Mutating a helical minibinder against a putative Rhodospirillales transcriptional regulator

The starting design is a 75-residue, two-helix minibinder that lies across two regions of its target, a putative transcriptional regulator from Rhodospirillales (possibly just one domain of it). Nothing here has been made or assayed, so all structures and effects on binding are computed.

Target sequence: MPLPNQASAAAPEQDAVREGHPLDRHVGRRVRLRRTLLGLTQQELGEQIGVTFQQIQKYERGTNRISASRLWEIARVLKVPVSFFFEDFQEGADTLPQSSGENAISTEELRLLVAFNRLGKKQQAAILTFLENSA

Starting binder: PSREQIEEVLEIFQDEKAKLQGDLAEQQAFLKELREAGDPDDAEEIEDTIDEIALVRRKLAGAEAVIEFLEAKLQ

Predicted structure:
């Protein structure tokens, strides 16, 4: 008698419920979109939040679910509210992402800010002094 | 800017170049592992890793351009 509790009957149903949710894939795509817009590599993002680039890659593909605390850290590094990662999630959605912010900071300025924040305090001072004396 | 200020910034970019070279090698090794495994489920991961290598190479080229510019200032 094939046992009804064998993994074959439970595994496909559990896999579809636990691992395949479109929201996890959407959140991952939003992380990748914003990260690449800012010019951060997966290694650089991983370094900022204390994970490997392989883990970042899995987050972006949606194969590893991102905990709420981790998503908050990613949002801080990427200079967006957590809500950014949930925007435009809808079944059959045709809405294009809207990233036209009202802020005065350009994408290039944001990329500079993110790169600057990766530096130590001594390096930050050196860069600032160099720029101030190059005008 | 002073020669000393130029040299301080040059060191920052030389350190960044070295880090990016290491990052590139690491991503290339990972791509090699994925290809040698031959798992068809890895196809999208391979494409993503190729894209990351391209991004690291662009950043490395940018660092190299800044280093060249600053070295010319010191001549």
């Amino acid at each position: 008698m094939p046992l009804p509790n064998q993994a074959s009957a439970a595994a496909p149903e559990q896999d579809a419920v636990r691992e395949g949710h479109p929201l996890d894939r959407h959140v991952g795509r939003r992380v990748r979109l914003r990260r690449t817009l800012l010019g951060l590599t997966q290694q650089e993002l991983g370094e900022q939040i204390g994970v490997t680039f392989q883990q970042i890659q899995k987050y972006e593909r949606g194969t590893n679910r991102i905990s709420a605390s981790r998503l908050w850290e990613i949002a801080r590094v990427l200079k967006v509210p957590v809500s950014f990662f949930f925007e435009d999630f809808q079944e059959g959605a045709d809405t294009l992402p809207q990233s036209s912010g009202e802020n005065a900071i350009s994408t290039e300025e944001l990329r500079l800010l993110v790169a600057f924040n990766r530096l130590g305090k001594k390096q930050q001072a050196a860069i600032l002094t160099f720029l101030e004396n190059s005008a | 800017p002073s020669r000393e200020q130029i040299e301080e910034v040059l060191e920052i970019f030389q350190d960044e170049k070295a880090k990016l070279q290491g990052d590139l090698a690491e991503q290339q090794a990972f791509l090699k592992e994925l290809r040698e495994a031959g798992d068809p489920d890895d196809a999208e991961e391979i494409e993503d890793t190729i894209d990351e290598i391209a991004l690291v190479r662009r950043k490395l080229a940018g660092a190299e351009a800044v280093i060249e510019f600053l070295e010319a200032k010191l001549q």

In one region, binder P1, V9, I12 and L70 gather around I127 and F130 on the target's C-terminal helix. The other region is more polar. There, acidic residues on the binder's second helix face target R32, R35 and R61, while Q27 and F30 on its first helix rest against target F53. Each step mutates the best design so far, called the template, and is compared with it. Mutations always refer to the binder.

1. I12L/E26Y/E52Y. Binder I12 sits against target Q123 and I127, and E26 grazes target Q43 and F53. E52 forms a salt bridge with target R35 and a hydrogen bond to the backbone of Q42. The variant is a far poorer predicted binder. It has no reliable pose, so there are no new contacts to interpret. A bulky tyrosine may not suit the polar site at 52, but any of the three mutations could be responsible.

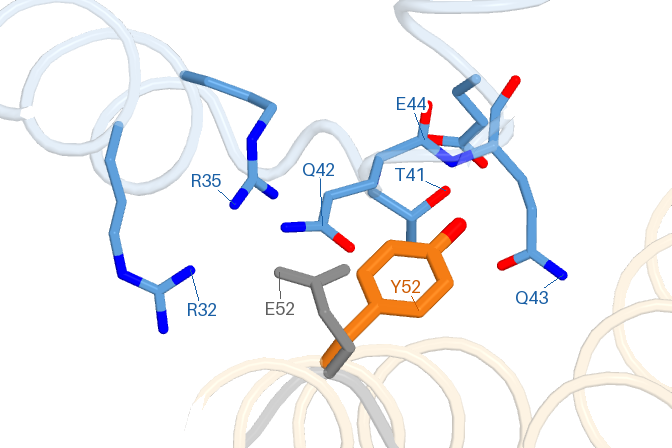
E52Y laid onto the template's pose near target R35 and Q42, with the old side chain gray, the new one orange and target residues blue. Throughout, dashed lines are the polar contacts of just the one model drawn; some don't hold up in repeat predictions, and the text doesn't count them.

2. I12N/F30V/E52S. Besides I12 and E52, this changes F30, which lies against target F53 and Q54. Computed binding goes down sharply, and the model cannot place the binder with confidence. Asparagine puts a polar group beside target I127, while valine and serine shorten their side chains. Each could plausibly cost contact, and their effects cannot be separated.

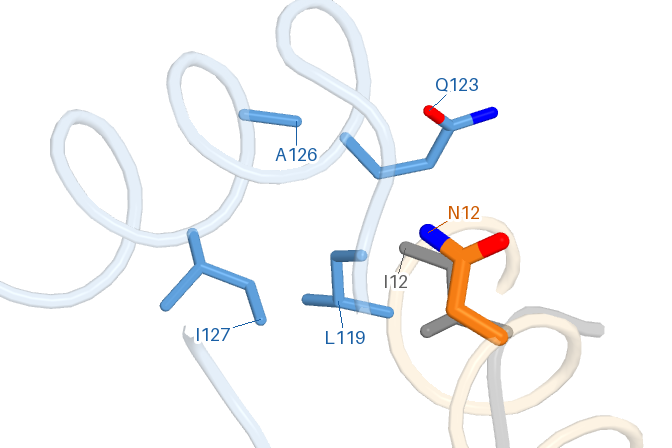
I12N with target L119, Q123, A126 and I127.

3. F69W. The original phenylalanine, on the second helix, has no lasting contact with the target. The mutation is favored by the calculation. W69 reaches target F130, probably because the larger indole spans a gap that the phenyl ring could not. Elsewhere, binder E45 replaces binder E44 as the salt-bridge partner of target R61. F69W is carried into the template.

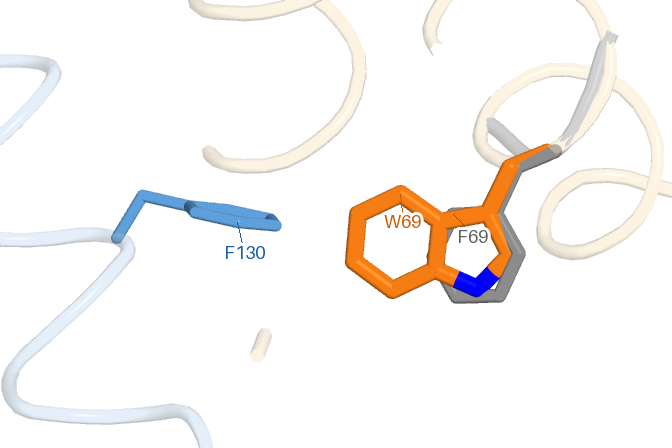
F69W beside target F130.

4. I6W/V9L/E52V. Binder I6 only brushes target F130, V9 nestles against I127 and F130, and E52 still holds R35 and Q42. The modelled interface deteriorates badly, leaving no trustworthy pose. Two larger side chains may crowd the F130 patch, and valine's side chain cannot hydrogen-bond to Q42. Either explanation, or both, could apply.

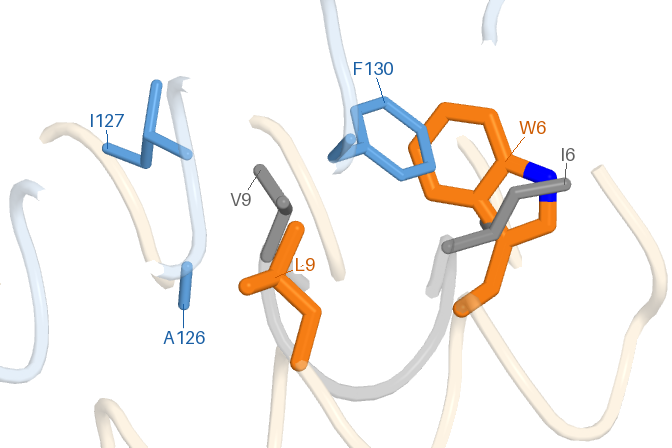
V9L and I6W with target A126, I127 and F130.

5. E45R/D51E/E52K. These three acids pair with target R61, R32 and R35, respectively. The combination is strongly disfavored by the calculation, and no dependable pose emerges. Two of the mutations put positive charge opposite arginines, so repulsion is a reasonable guess, although no mutation is isolated.

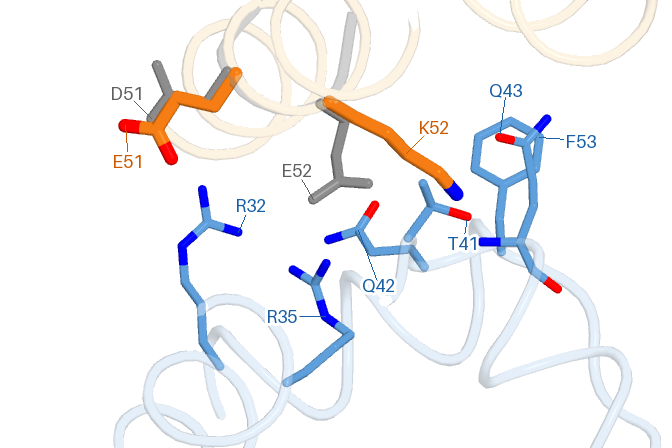
E52K and D51E laid onto the template's pose near target R32, R35 and Q42.

6. P1Y. The binder's N-terminal proline touches target F130 and N133. With tyrosine there, computed binding goes down. Y1 keeps those neighbors and adds a hydrogen bond to target S134, while binder E44 regains its salt bridge with R61. The contacts do not explain the decline, so P1 stays despite the apparent gains.

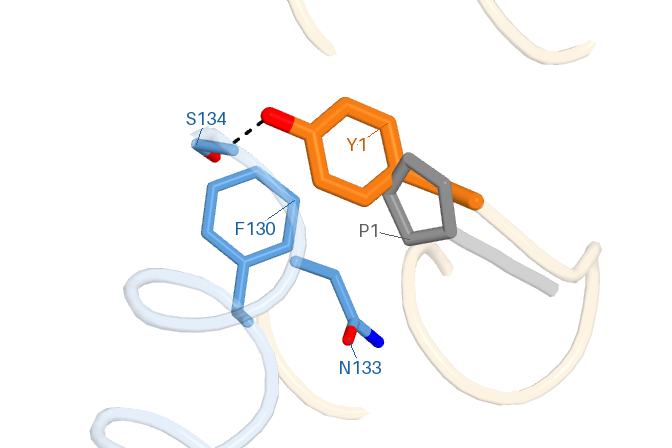
P1Y with target F130, N133 and S134.

7. E8M/E45D/T49S. In the template, E8 lightly touches target A126, E45 pairs with R61, and T49 hydrogen-bonds to Q57. Predicted binding is essentially unchanged. M8 settles against A126, D45 keeps the salt bridge, and binder E44 also engages R61, but S49 loses the bond to Q57. Small gains and losses may cancel, or these positions may simply be tolerant. The template is retained.

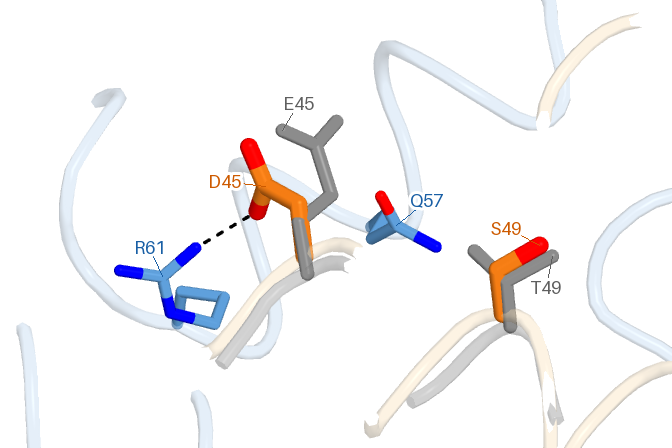
E45D and T49S with target Q57 and R61.

8. I12M. This time the isoleucine against target Q123 and I127 changes alone. The result is a poorer predicted binder. M12 still meets Q123 but trades I127 for target L119. A compact, beta-branched side chain may suit this site better than a long, flexible one, which has more freedom to lose on settling into place.

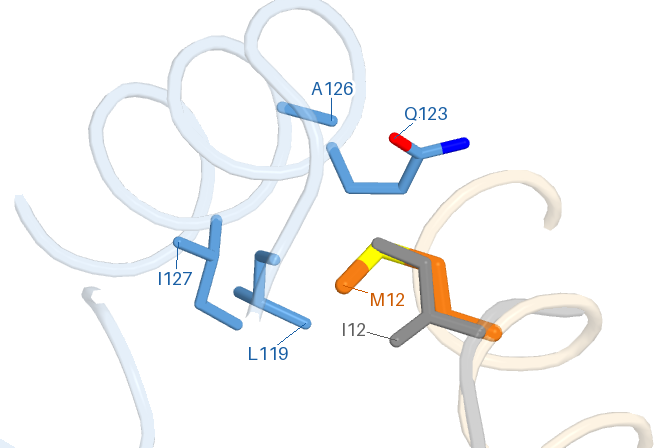
I12M among target L119, Q123, A126 and I127.

9. L70F. This leucine, near the binder's C-terminus, leans on target F130. The calculation disfavors the mutation heavily. F70 makes no stable target contact and the whole pose shifts, separating binder P1 from F130 and binder Q5 from T129 and N133. The rigid ring probably cannot fit where leucine does. Extra aromatic bulk helps the prediction at 69, yet hurts it one residue along.

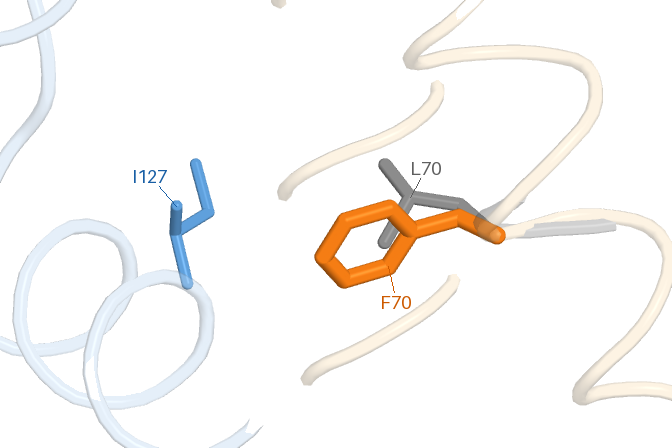
L70F near target I127, with the old binder laid onto the new pose.

10. E52D. This shortens the glutamate that engages target R35 and the Q42 backbone by one methylene, keeping its charge. Computed binding drops steeply. D52 still forms the salt bridge and still touches Q42, but the backbone hydrogen bond is gone. That bond is the likely difference, and negative charge alone is evidently not enough in the model.

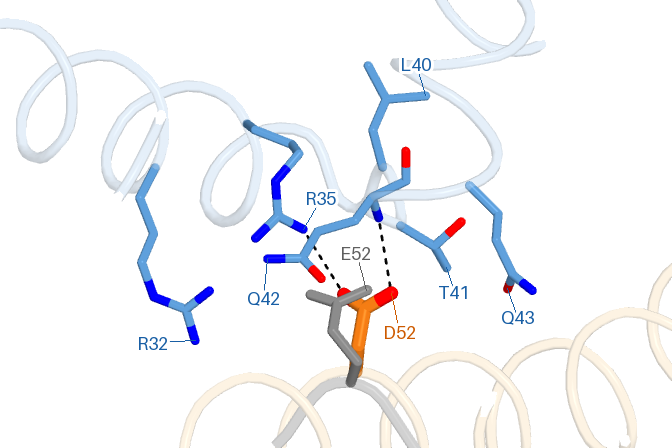
E52D with target R35, T41, Q42 and their neighbors.

11. Q27F. Binder Q27 hydrogen-bonds to target Q43 and lies against both Q43 and F53. The modelled interface improves. F27 keeps both neighbors, though its hydrogen bond disappears, as does one between binder D23 and Q43. Binder E44 and D48 also gain contact with target R61. An aromatic ring beside F53 probably buries enough nonpolar surface to outweigh the lost bonds. Q27F joins the template.

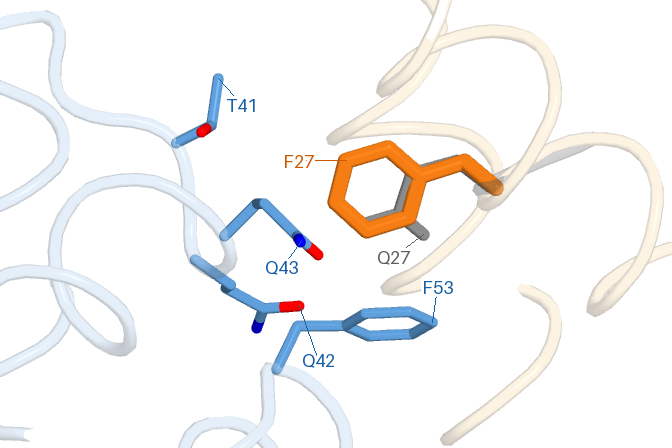
Q27F with target T41, Q42, Q43 and F53.

12. D23Y/E44D/E52N. Binder D23 touches target Q43 and sits near the like charges of target E44 and E47. Binder E44 has a salt bridge and a backbone hydrogen bond with target R61, and E52 holds R35 and Q42. This variant is disfavored by the calculation. Y23 hydrogen-bonds to E47, and N52 keeps the Q42 backbone bond without the salt bridge. D44 merely touches R61. Salt bridges from binder E16 to target R118 and binder K19 to target E47 also vanish. These losses may add up, but no single cause can be assigned.

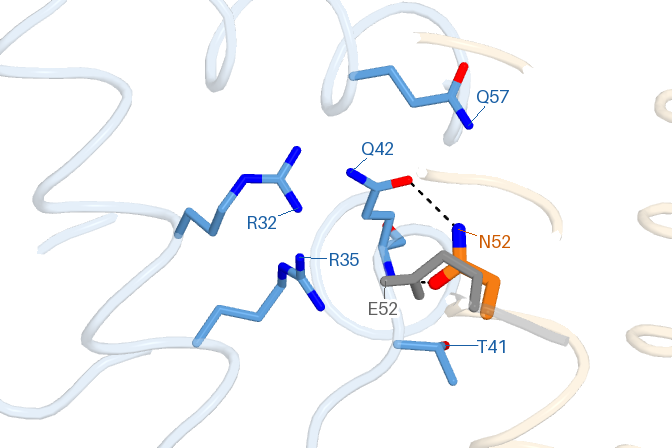
E52N with target R32, R35, T41, Q42 and Q57.

13. F30Y. The phenylalanine against target F53 and Q54 gains a hydroxyl. Computed binding stays about level, and the template stands. Y30 has the same neighbors and forms no new hydrogen bond, so the ring presumably does the work in both versions.

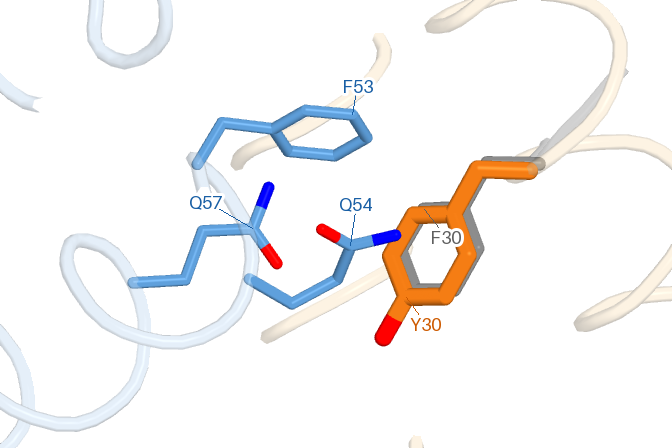
F30Y with target F53, Q54 and Q57.

14. Q5H. Binder Q5 rests on target T129 and hydrogen-bonds to N133. Histidine makes a poorer predicted binder. It retains T129 but loses the bond to N133, probably because its ring cannot position a donor or acceptor the way glutamine's flexible amide does.

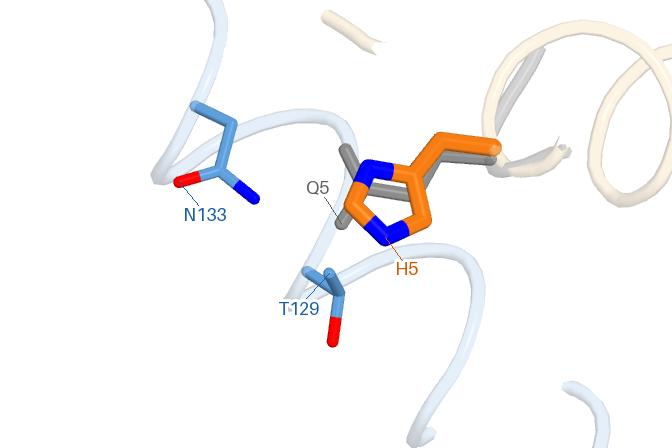
Q5H with target T129 and N133.

15. I12V/F30W/K73L. I12 contacts target Q123 and I127, F30 contacts F53 and Q54, and K73 has no persistent partner on the target. The calculation shows no real preference, so none of these is adopted here. W30 keeps its neighbors and adds a hydrogen bond to target Q57, while L73 stays out of the interface. V12 trades I127 for L119, as methionine did. Valine's branched shape may be better tolerated, or a gain from W30 may be hiding a loss.

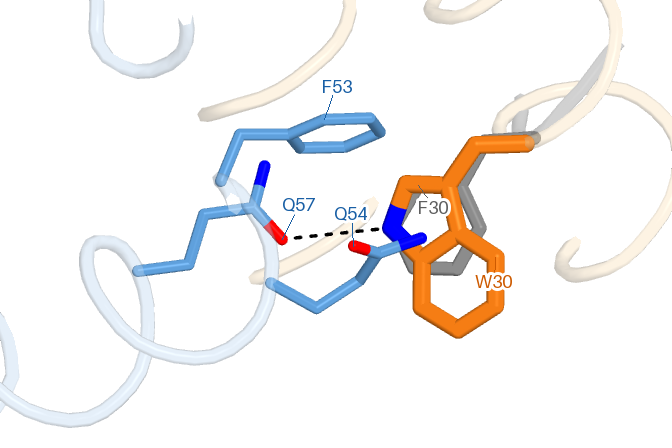
F30W with target F53, Q54 and Q57.

16. E16I/F30W/L55M. Binder E16 pairs with target R118 but also lies close to the negative charge of target E44. F30 sits against F53 and Q54, and L55 touches T41. Computed binding goes up. I16 has no steady target contact, giving up both the attraction and the repulsion. W30 again bonds to Q57, and M55 extends along target G39, L40 and T41, while binder V56 loses touch with T41. Broader coverage of that loop, the indole's hydrogen bond and relief of repulsion could each contribute. All three mutations enter the template, with the credit undivided.

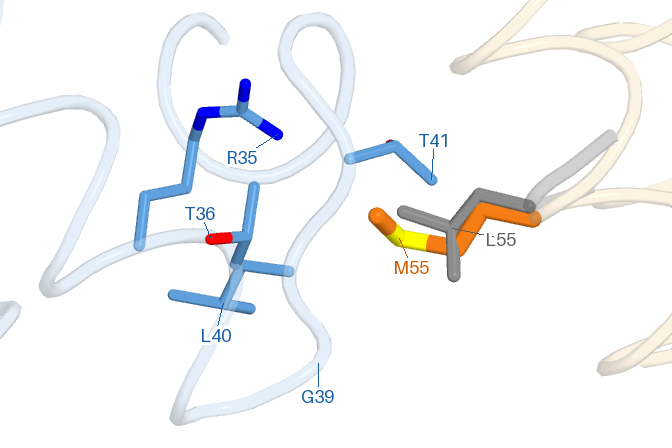
L55M with target R35, T36, G39, L40 and T41.

17. E52N. The glutamate engaging target R35 and the Q42 backbone now becomes asparagine with no other mutation. Predicted binding hardly moves, and E52 is kept. N52 gives up the salt bridge but preserves the backbone hydrogen bond and forms another to Q42. Set against aspartate in step 10, this suggests that bonding to Q42 matters more than charge, perhaps helped by the amide's ability to both donate and accept. It also points toward D23Y or E44D as the trouble in step 12, although the template differed.

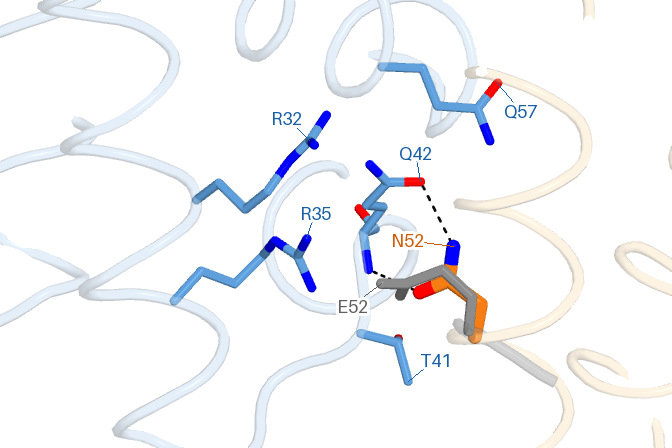
E52N with target R32, R35, T41, Q42 and Q57.

The best design overall is the one from step 16, carrying E16I/Q27F/F30W/L55M/F69W. It is a far better predicted binder than the start, and its interface is modelled with confidence.

Final binder: PSREQIEEVLEIFQDIKAKLQGDLAEFQAWLKELREAGDPDDAEEIEDTIDEIAMVRRKLAGAEAVIEWLEAKLQ

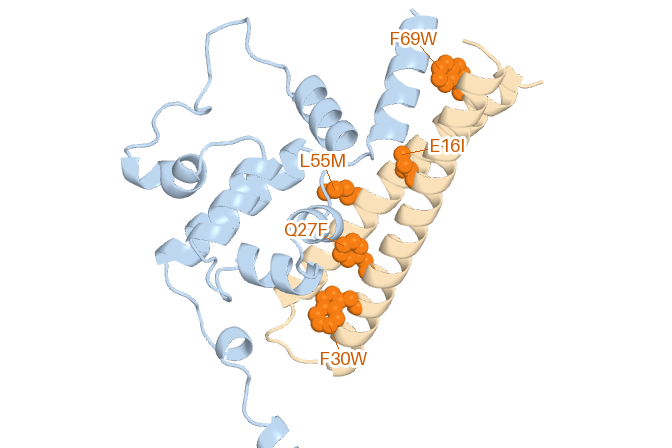
The final complex, with the target pale blue, the binder pale orange and side chains that differ from the start as orange spheres.

So what does this target want? Around its I127 and F130, the predictions favor closely fitted nonpolar side chains: binder P1, V9, I12, W69 and L70, with Q5 alongside to hydrogen-bond to target N133. Around target F53 they favor aromatics, with phenylalanine at binder 27 and a ring at 30, where tryptophan can also reach Q57. Methionine at 55 covers the target's G39 to T41 loop, though its benefit is seen only together with E16I and F30W.

On the polar face, the predictions favor a residue at binder 52 that hydrogen-bonds to the target's Q42 backbone, and glutamate and asparagine both serve. The best design also keeps binder E44, D48 and D51 opposite target R61 and R32, and binder K19 and K59 opposite target E47 and E44.

The calculations argue most strongly against aspartate at 52 and phenylalanine at 70, and also against tyrosine at 1, histidine at 5 and methionine at 12. Positive charge facing the target's arginines looks risky too, although it is tried only in combination.